Student: The target has a serine in an Asp-Ser-Leu motif, right at the start of a helix. What protein is this?

Tutor: It is an acyl carrier protein from Acidimicrobiales, and in this family that serine normally bears the arm that holds acyl chains.

Student: The target sequence is: MTTPTATRQDIVDTVYEACVEILQADRSTLSETTAFAADLEADSLALVEIVMVLEERFDLRIPEEDLDGVDTIGAAADLVSERLAAAA

The starting design, a 93-residue minibinder, is: SFEAEVRGRIAVLEAKIGVVNGQLAKVRDESNAKKNPLRAQEHAYAKAGDAKMAAKAAGQKDTVLNFYLPPFLKLWDKKWVLLQQLHAEQAKL

Predicted complex (target, then binder):
Amino acid sequence: MTTPTATRQDIVDTVYEACVEILQADRSTLSETTAFAADLEADSLALVEIVMVLEERFDLRIPEEDLDGVDTIGAAADLVSERLAAAA
Amino acid sequence: SFEAEVRGRIAVLEAKIGVVNGQLAKVRDESNAKKNPLRAQEHAYAKAGDAKMAAKAAGQKDTVLNFYLPPFLKLWDKKWVLLQQLHAEQAKL
């Protein structure tokens, strides 16, 4: 297990990229406090699409039921960080 | 050779994942085609101060979501299984 662990910033940057691609977000306005629904008008299908990007990039599974309460970009990054730490 | 057989199975899995990606994109596009006009209606009613009609449009968007999300989730599970199989073959190289 000597492969470098993705940094939290790597995860946050991946969420930013997914928001731009899937939600057509303006990259310059995004921050960790940006809310998927309230600020970007994402629904559950869009959130699943974003999670699919994260799962593929970081090789982990995020069950749909774990998305409840993932309201912001920072919360999504925290979830991925926790899962990568648990998988390690 | 062993490596050639593994690479052959990788190519098959990549093709299957490509098909599932196309199916996922189709569900997304159909959902967006129905949701986008409803989102525009919601914004217009909210701007006009008509909270009741804005809430109605929001409820119609929820109906679209409830129709498309279950098949999308099934395709997501299918893609995950294929990705795990792909990873297992790649690890042999």

How do they meet, and how are replacements judged?

Tutor: The binder's first helix reaches the target's Glu41, Asp43, Leu45, Glu49 and Met52, while its second runs from the target's Asp43 past Val48 and Met52 to Glu56 and the loop around Arg61. Structures and outcomes are all computed, not measured, with changes in binding reflecting how a structure predictor rates each interface. Every design alters the binder and is compared with the current lead, initially the starting design.

Student: What happens with Trp76→Leu + Leu83→Ile?

Tutor: It ranks worse. Trp76, on the second helix, spreads from the target's Val48 and Met52 to Ile62 and Glu64, and hydrogen-bonds to Glu55. Leucine reaches only Val48 and Met52, probably being too short and unable to make that bond. Ile83 also loses the contact with target Glu56.

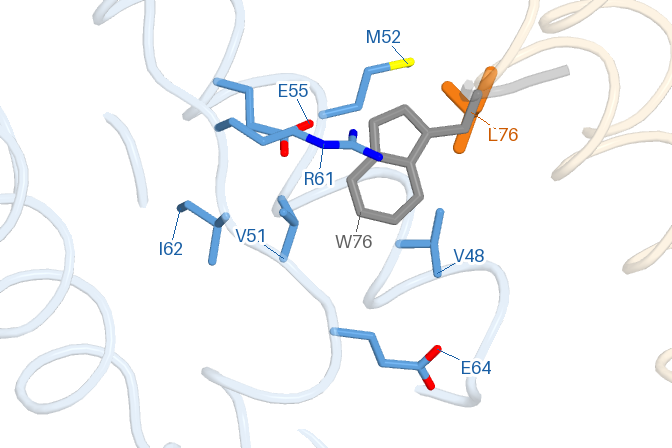
Trp76→Leu near target Val48, Met52, Glu55 and Ile62, with the old side chain gray, the new one orange and target residues blue. These views use one predicted model apiece and draw its polar contacts as dashes; the text goes by what most predictions agree on, which may be fewer bonds.

Student: And Leu24→Trp + Lys35→His, on the first helix?

Tutor: A weaker binder is expected. Trp24 extends leucine's contact with target Met52 to Val48 and Glu49, but several neighboring contacts disappear, perhaps through crowding. His35 offers target Asp43 a hydrogen bond where lysine made a salt bridge.

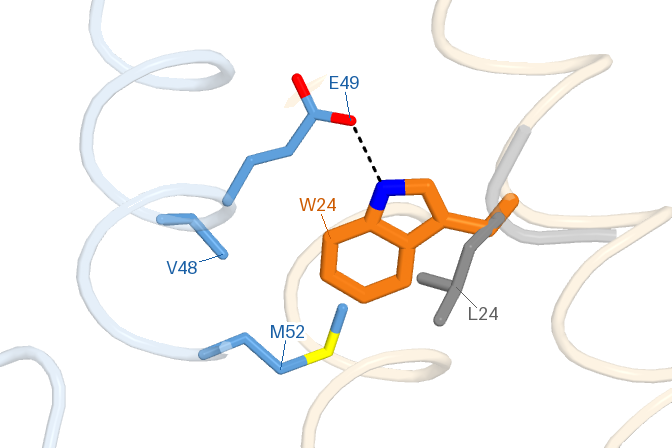
Leu24→Trp beside target Val48, Glu49 and Met52.

Student: What about Ala15→Gly + Arg39→Lys?

Tutor: That design ranks worse. Lys39 keeps the salt bridge to target Glu41 and adds a bond to its backbone, while position 15 has no steady target contact either way. Binder Leu69 and Trp76 lose some packing. These local contacts leave the cause unclear, though glycine may loosen the first helix.

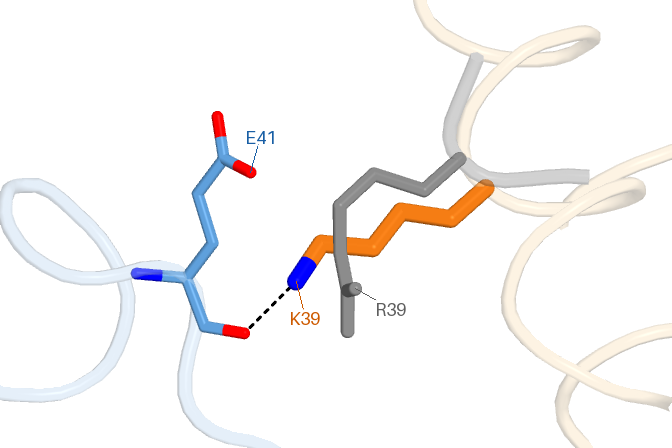
Arg39→Lys next to target Glu41.

Student: How does Lys35→Arg + Arg39→Lys fare?

Tutor: Its rank is about the same. Arg35 preserves the salt bridge to target Asp43, and Lys39 rests against target Glu41 without one. Since lysine is tolerated here, suspicion for the previous loss leans toward Gly15.

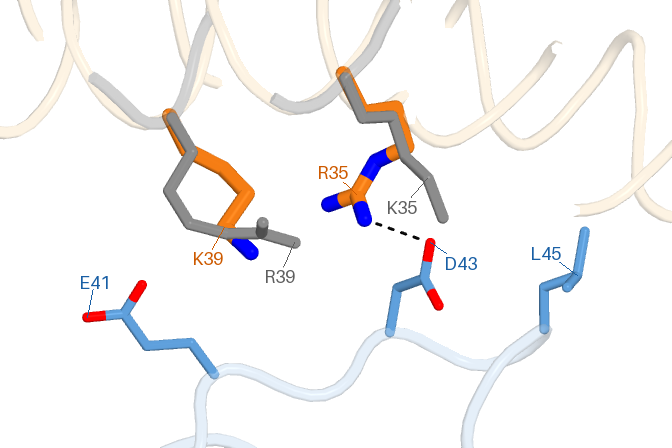
Lys35→Arg + Arg39→Lys with target Glu41, Asp43 and Leu45.

Student: On the second helix, what of Phe72→Trp + Leu73→Lys?

Tutor: We expect a much weaker binder. Phe72 sits among the target's Leu45, Val48, Glu49 and Met52. With tryptophan, the pose shifts and the ring lies against Met52 and Glu55, suggesting it is too large for the original spot. Lys73 loses leucine's contacts with target Val48 and Glu64.

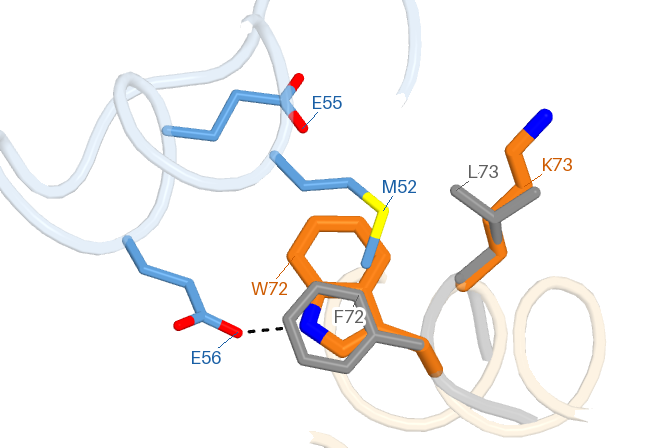
Phe72→Trp + Leu73→Lys near target Met52, Glu55 and Glu56, with the old binder overlaid on the new pose.

Student: And Leu65→Met + Phe72→Arg?

Tutor: It ranks far worse. The binder cannot be placed reliably, so the new contacts are unknown. Leu65 had covered target Asp43 and Ser44, and putting a charge on the largely nonpolar patch under Phe72 is plausibly costly.

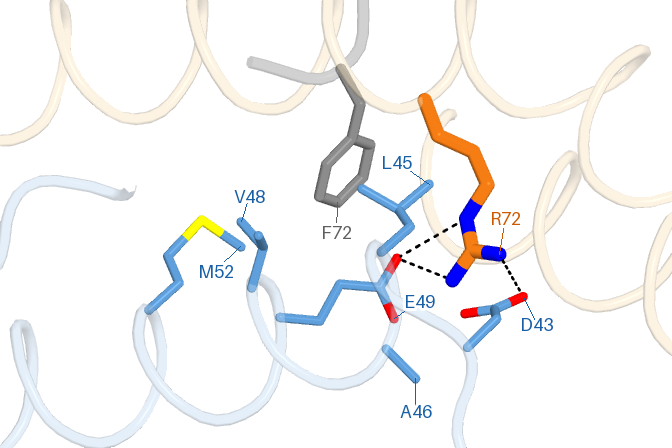
Phe72→Arg with target Leu45, Val48, Glu49 and Met52.

Student: What does Phe72→Met + Asp77→Gln do?

Tutor: The prediction is a much weaker binder. Met72 touches target Leu45 and Glu49 but not Val48 or Met52, so a flexible chain seems a poor substitute for the ring. Neutral Gln77 also gives up the salt bridge to target Arg61.

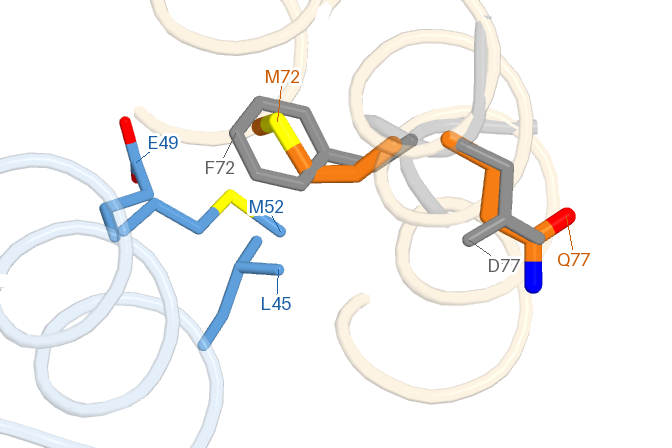
Phe72→Met + Asp77→Gln near target Leu45, Glu49 and Met52, with the old binder superimposed on the new pose.

Student: What about His43→Lys + Leu83→Lys?

Tutor: This ranks better and becomes the current lead, carrying both lysines forward. On the first helix, binder position 43 goes from a hydrogen bond to a salt bridge with target Glu41. On the second, position 83 goes from packing against target Glu56 to pairing with its charge. Positive groups likely suit these acidic ends of the site, though their shares cannot be separated.

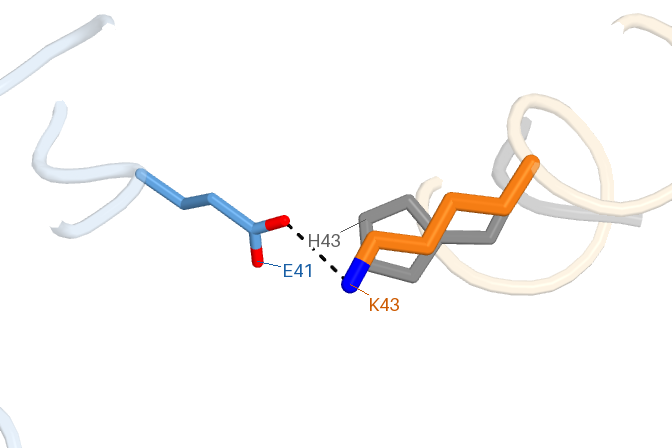
His43→Lys beside target Glu41.

Student: How about Arg28→Met + Phe72→Leu?

Tutor: It ranks far below the current lead. Met28, on the first helix, touches target Glu49 and Met52 but cannot make arginine's salt bridge to Glu49. Leu72 keeps target Leu45 and Val48 while losing Glu49 and Met52, apparently underfilling the ring's space.

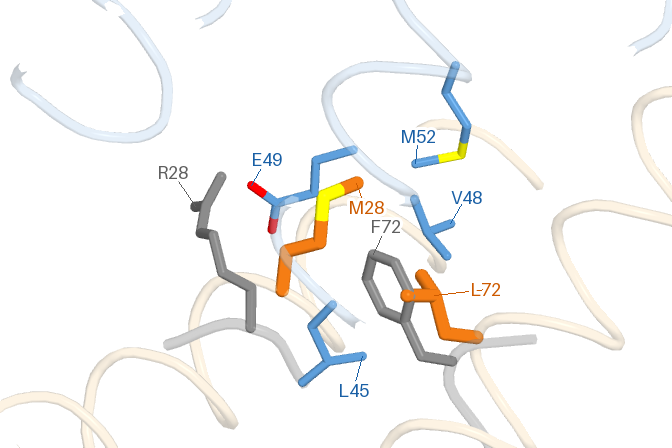
Arg28→Met + Phe72→Leu among target Leu45, Val48, Glu49 and Met52.

Student: And Arg28→Asn + Phe72→Leu?

Tutor: This too is expected to be a much weaker binder. No trustworthy arrangement emerges, so there are no new contacts to read. Like the previous design, it removes both the ring and the charge facing target Glu49.

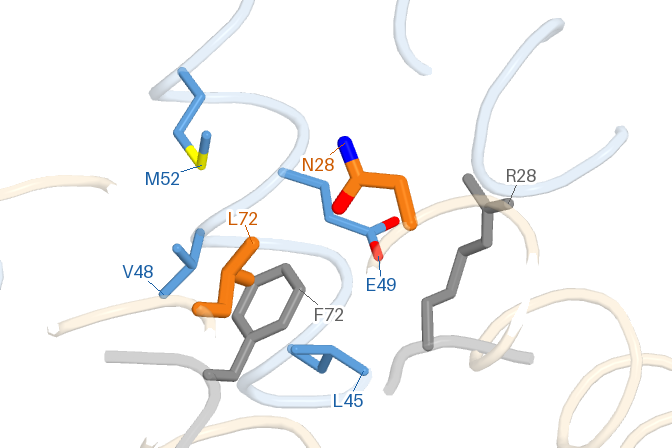
Arg28→Asn + Phe72→Leu with target Leu45, Val48, Glu49 and Met52.

Student: What comes of Pro37→Lys + Arg39→Lys?

Tutor: The ranking hardly moves. Position 37 has no steady contact with the target in either form. Lys39 keeps the salt bridge to target Glu41 while binder Lys43 loses its own, so one partner for that glutamate may suffice.

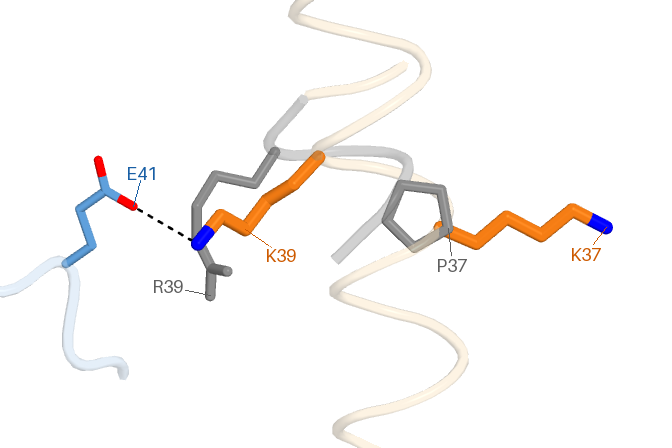
Pro37→Lys + Arg39→Lys near target Glu41.

Student: What about Leu69→Phe + Leu73→Phe?

Tutor: That ranks far worse. Leu69 lies against target Ser44 and Leu45, whereas Phe69 moves to Val48 and Glu64. Position 73 still touches Glu64, but binder Trp76 loses target Arg61, Ile62 and Glu64. The added rings probably crowd this face of the second helix.

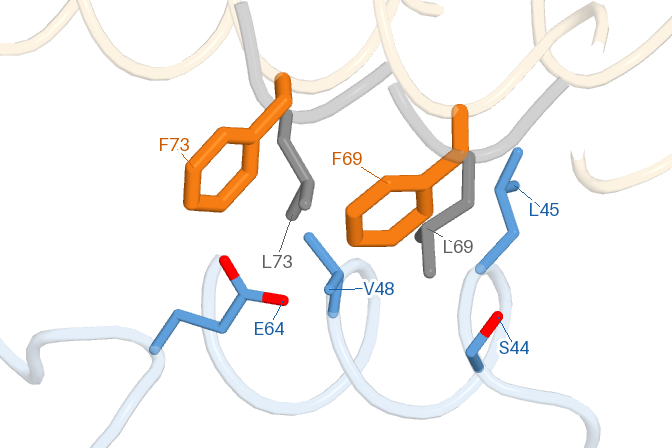
Leu69→Phe + Leu73→Phe with target Ser44, Leu45, Val48 and Glu64.

Student: And Asn36→Ala + Trp76→Arg?

Tutor: It is expected to be a stronger binder, and with both replacements it becomes the current lead. Arg76 gives up much of tryptophan's packing but keeps target Met52, forms a salt bridge with Glu55 and hydrogen-bonds to the backbone of Ile62. Those polar links seem to outweigh the nearby like charge of target Arg61, and the leucine tried earlier could make neither. Position 36 has no steady target contact, although alanine might help by stabilizing the helix.

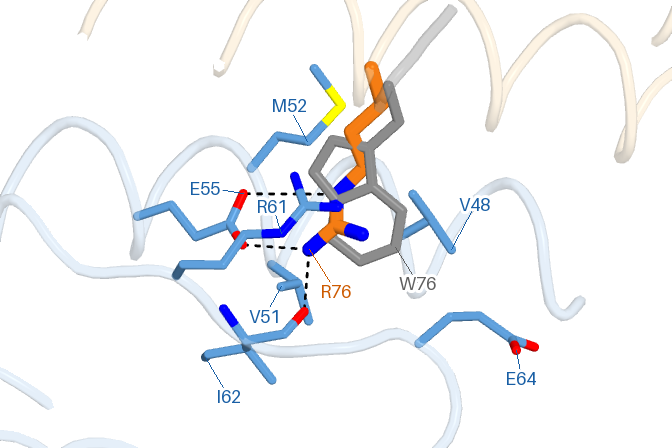
Trp76→Arg among target Met52, Glu55, Arg61 and Ile62.

Student: How does Phe72→Met + Leu73→Gln compare?

Tutor: It ranks worse. Met72 holds target Leu45, Val48 and Glu49 but again misses Met52. Gln73 keeps target Val48 and loses Glu64, and binder Lys83 drops its salt bridge. Thinner coverage of the central patch is a plausible cause.

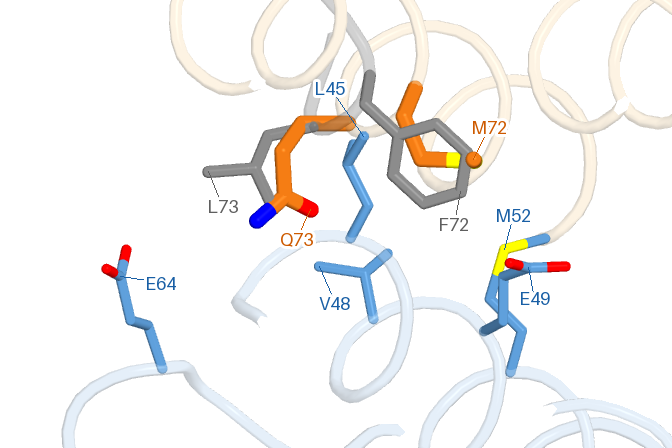
Phe72→Met + Leu73→Gln with target Leu45, Val48, Glu49, Met52 and Glu64.

Student: What of Arg28→Ile + Lys83→Gln?

Tutor: Predicted binding is essentially unchanged. Ile28 rests on target Glu49 without a salt bridge, and Gln83 only grazes target Glu56. Neither charge pair seems essential here, which points toward Leu72 in the earlier designs that changed both 28 and 72.

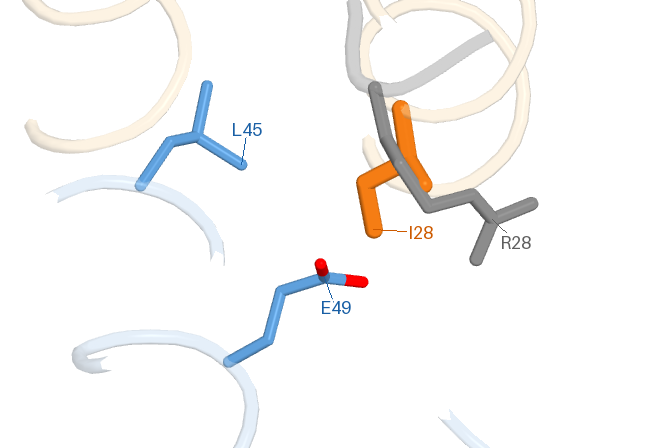
Arg28→Ile beside target Leu45 and Glu49.

Student: And Lys43→Val + Leu65→Arg?

Tutor: A much weaker binder is predicted. Val43 no longer reaches target Glu41. Leu65 had covered target Asp43, Ser44 and Leu45, but arginine touches only Asp43, with no salt bridge. Nonpolar packing may matter more at this spot than an opposite charge.

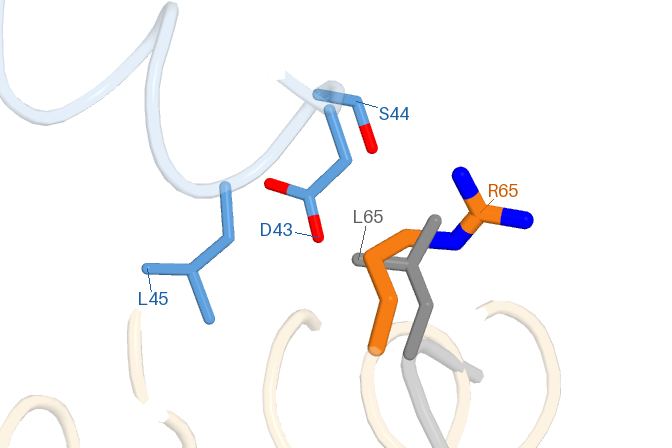
Leu65→Arg near target Asp43, Ser44 and Leu45.

Student: What happens with Arg28→Tyr + Leu69→Asn?

Tutor: The design ranks far worse. Tyr28 leaves target Glu49 for Ile22, Leu45 and Ala46, bonding to the backbone of Ile22. Asn69 hydrogen-bonds to target Ser44 but gives up leucine's packing on Ser44 and Leu45. The new bonds apparently do not repay the lost fit.

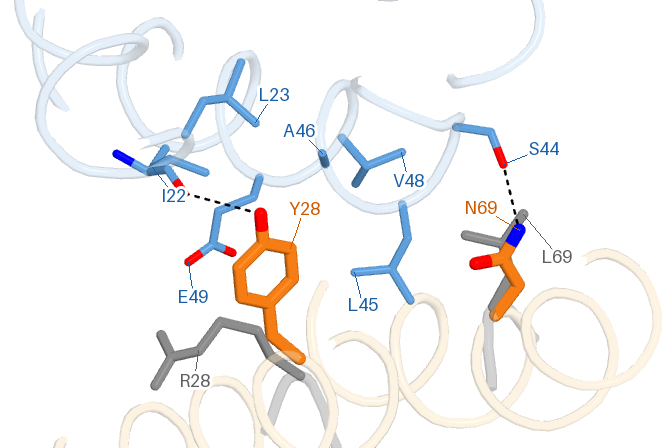
Arg28→Tyr + Leu69→Asn with target Ile22, Ser44, Leu45, Ala46 and Glu49.

Student: And Arg76→Lys + Lys83→Leu?

Tutor: It ranks level with the current lead. Lys76 reproduces the salt bridge to target Glu55 and the bond to the Ile62 backbone, so either long, positive side chain seems to serve. Leu83 returns to simple packing against target Glu56.

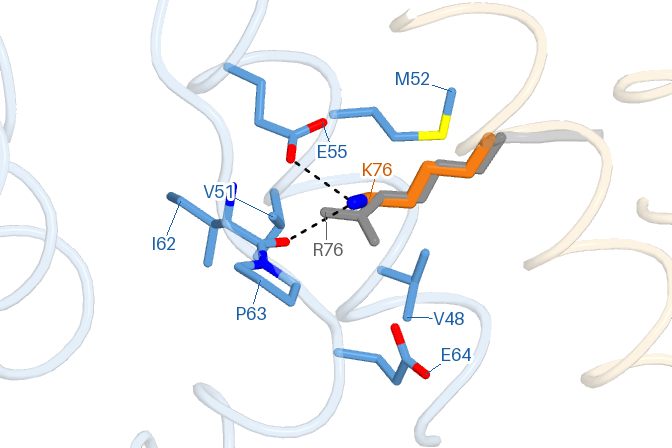
Arg76→Lys among target Val48, Met52, Glu55 and Ile62.

Student: Which design comes out best overall?

Tutor: The one carrying Asn36→Ala + His43→Lys + Trp76→Arg + Leu83→Lys. It ranks far better than the start, and its interface is predicted with confidence. Its sequence is: SFEAEVRGRIAVLEAKIGVVNGQLAKVRDESNAKKAPLRAQEKAYAKAGDAKMAAKAAGQKDTVLNFYLPPFLKLRDKKWVLKQQLHAEQAKL

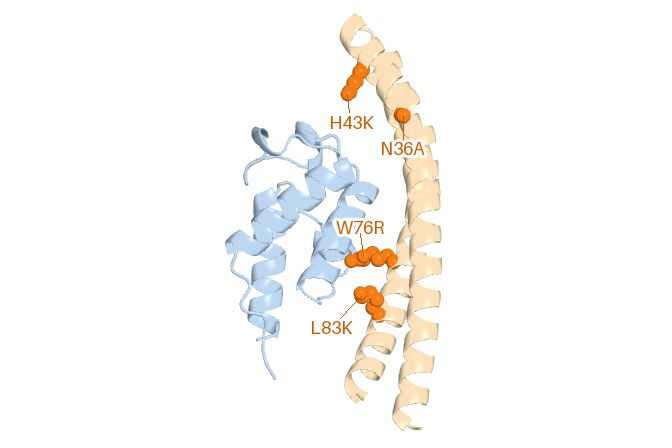
The whole final complex, with the target pale blue, the binder pale orange and side chains that differ from the start as orange spheres.

Student: So what does this target want from a binder?

Tutor: The predictions favor a snug nonpolar center with positive charges around it, though paired replacements make each position's role an inference. At the center, they favor Phe72 over the target's Leu45, Val48 and Met52, since every design replacing it ranks lower. Binder leucines at 24, 65, 69 and 73 complete that packing.

At position 76, they favor arginine or lysine, able to reach both target Glu55 and the Ile62 backbone. Positive side chains at binder positions 35, 39 and 43 suit target Asp43 and Glu41, while binder Asp77 complements target Arg61. Positions 28 and 83 appear more forgiving and can do without their charges.

The predictions argue against bulkier rings or polar groups in the center, a short nonpolar side chain at 76, and possibly glycine within the first helix.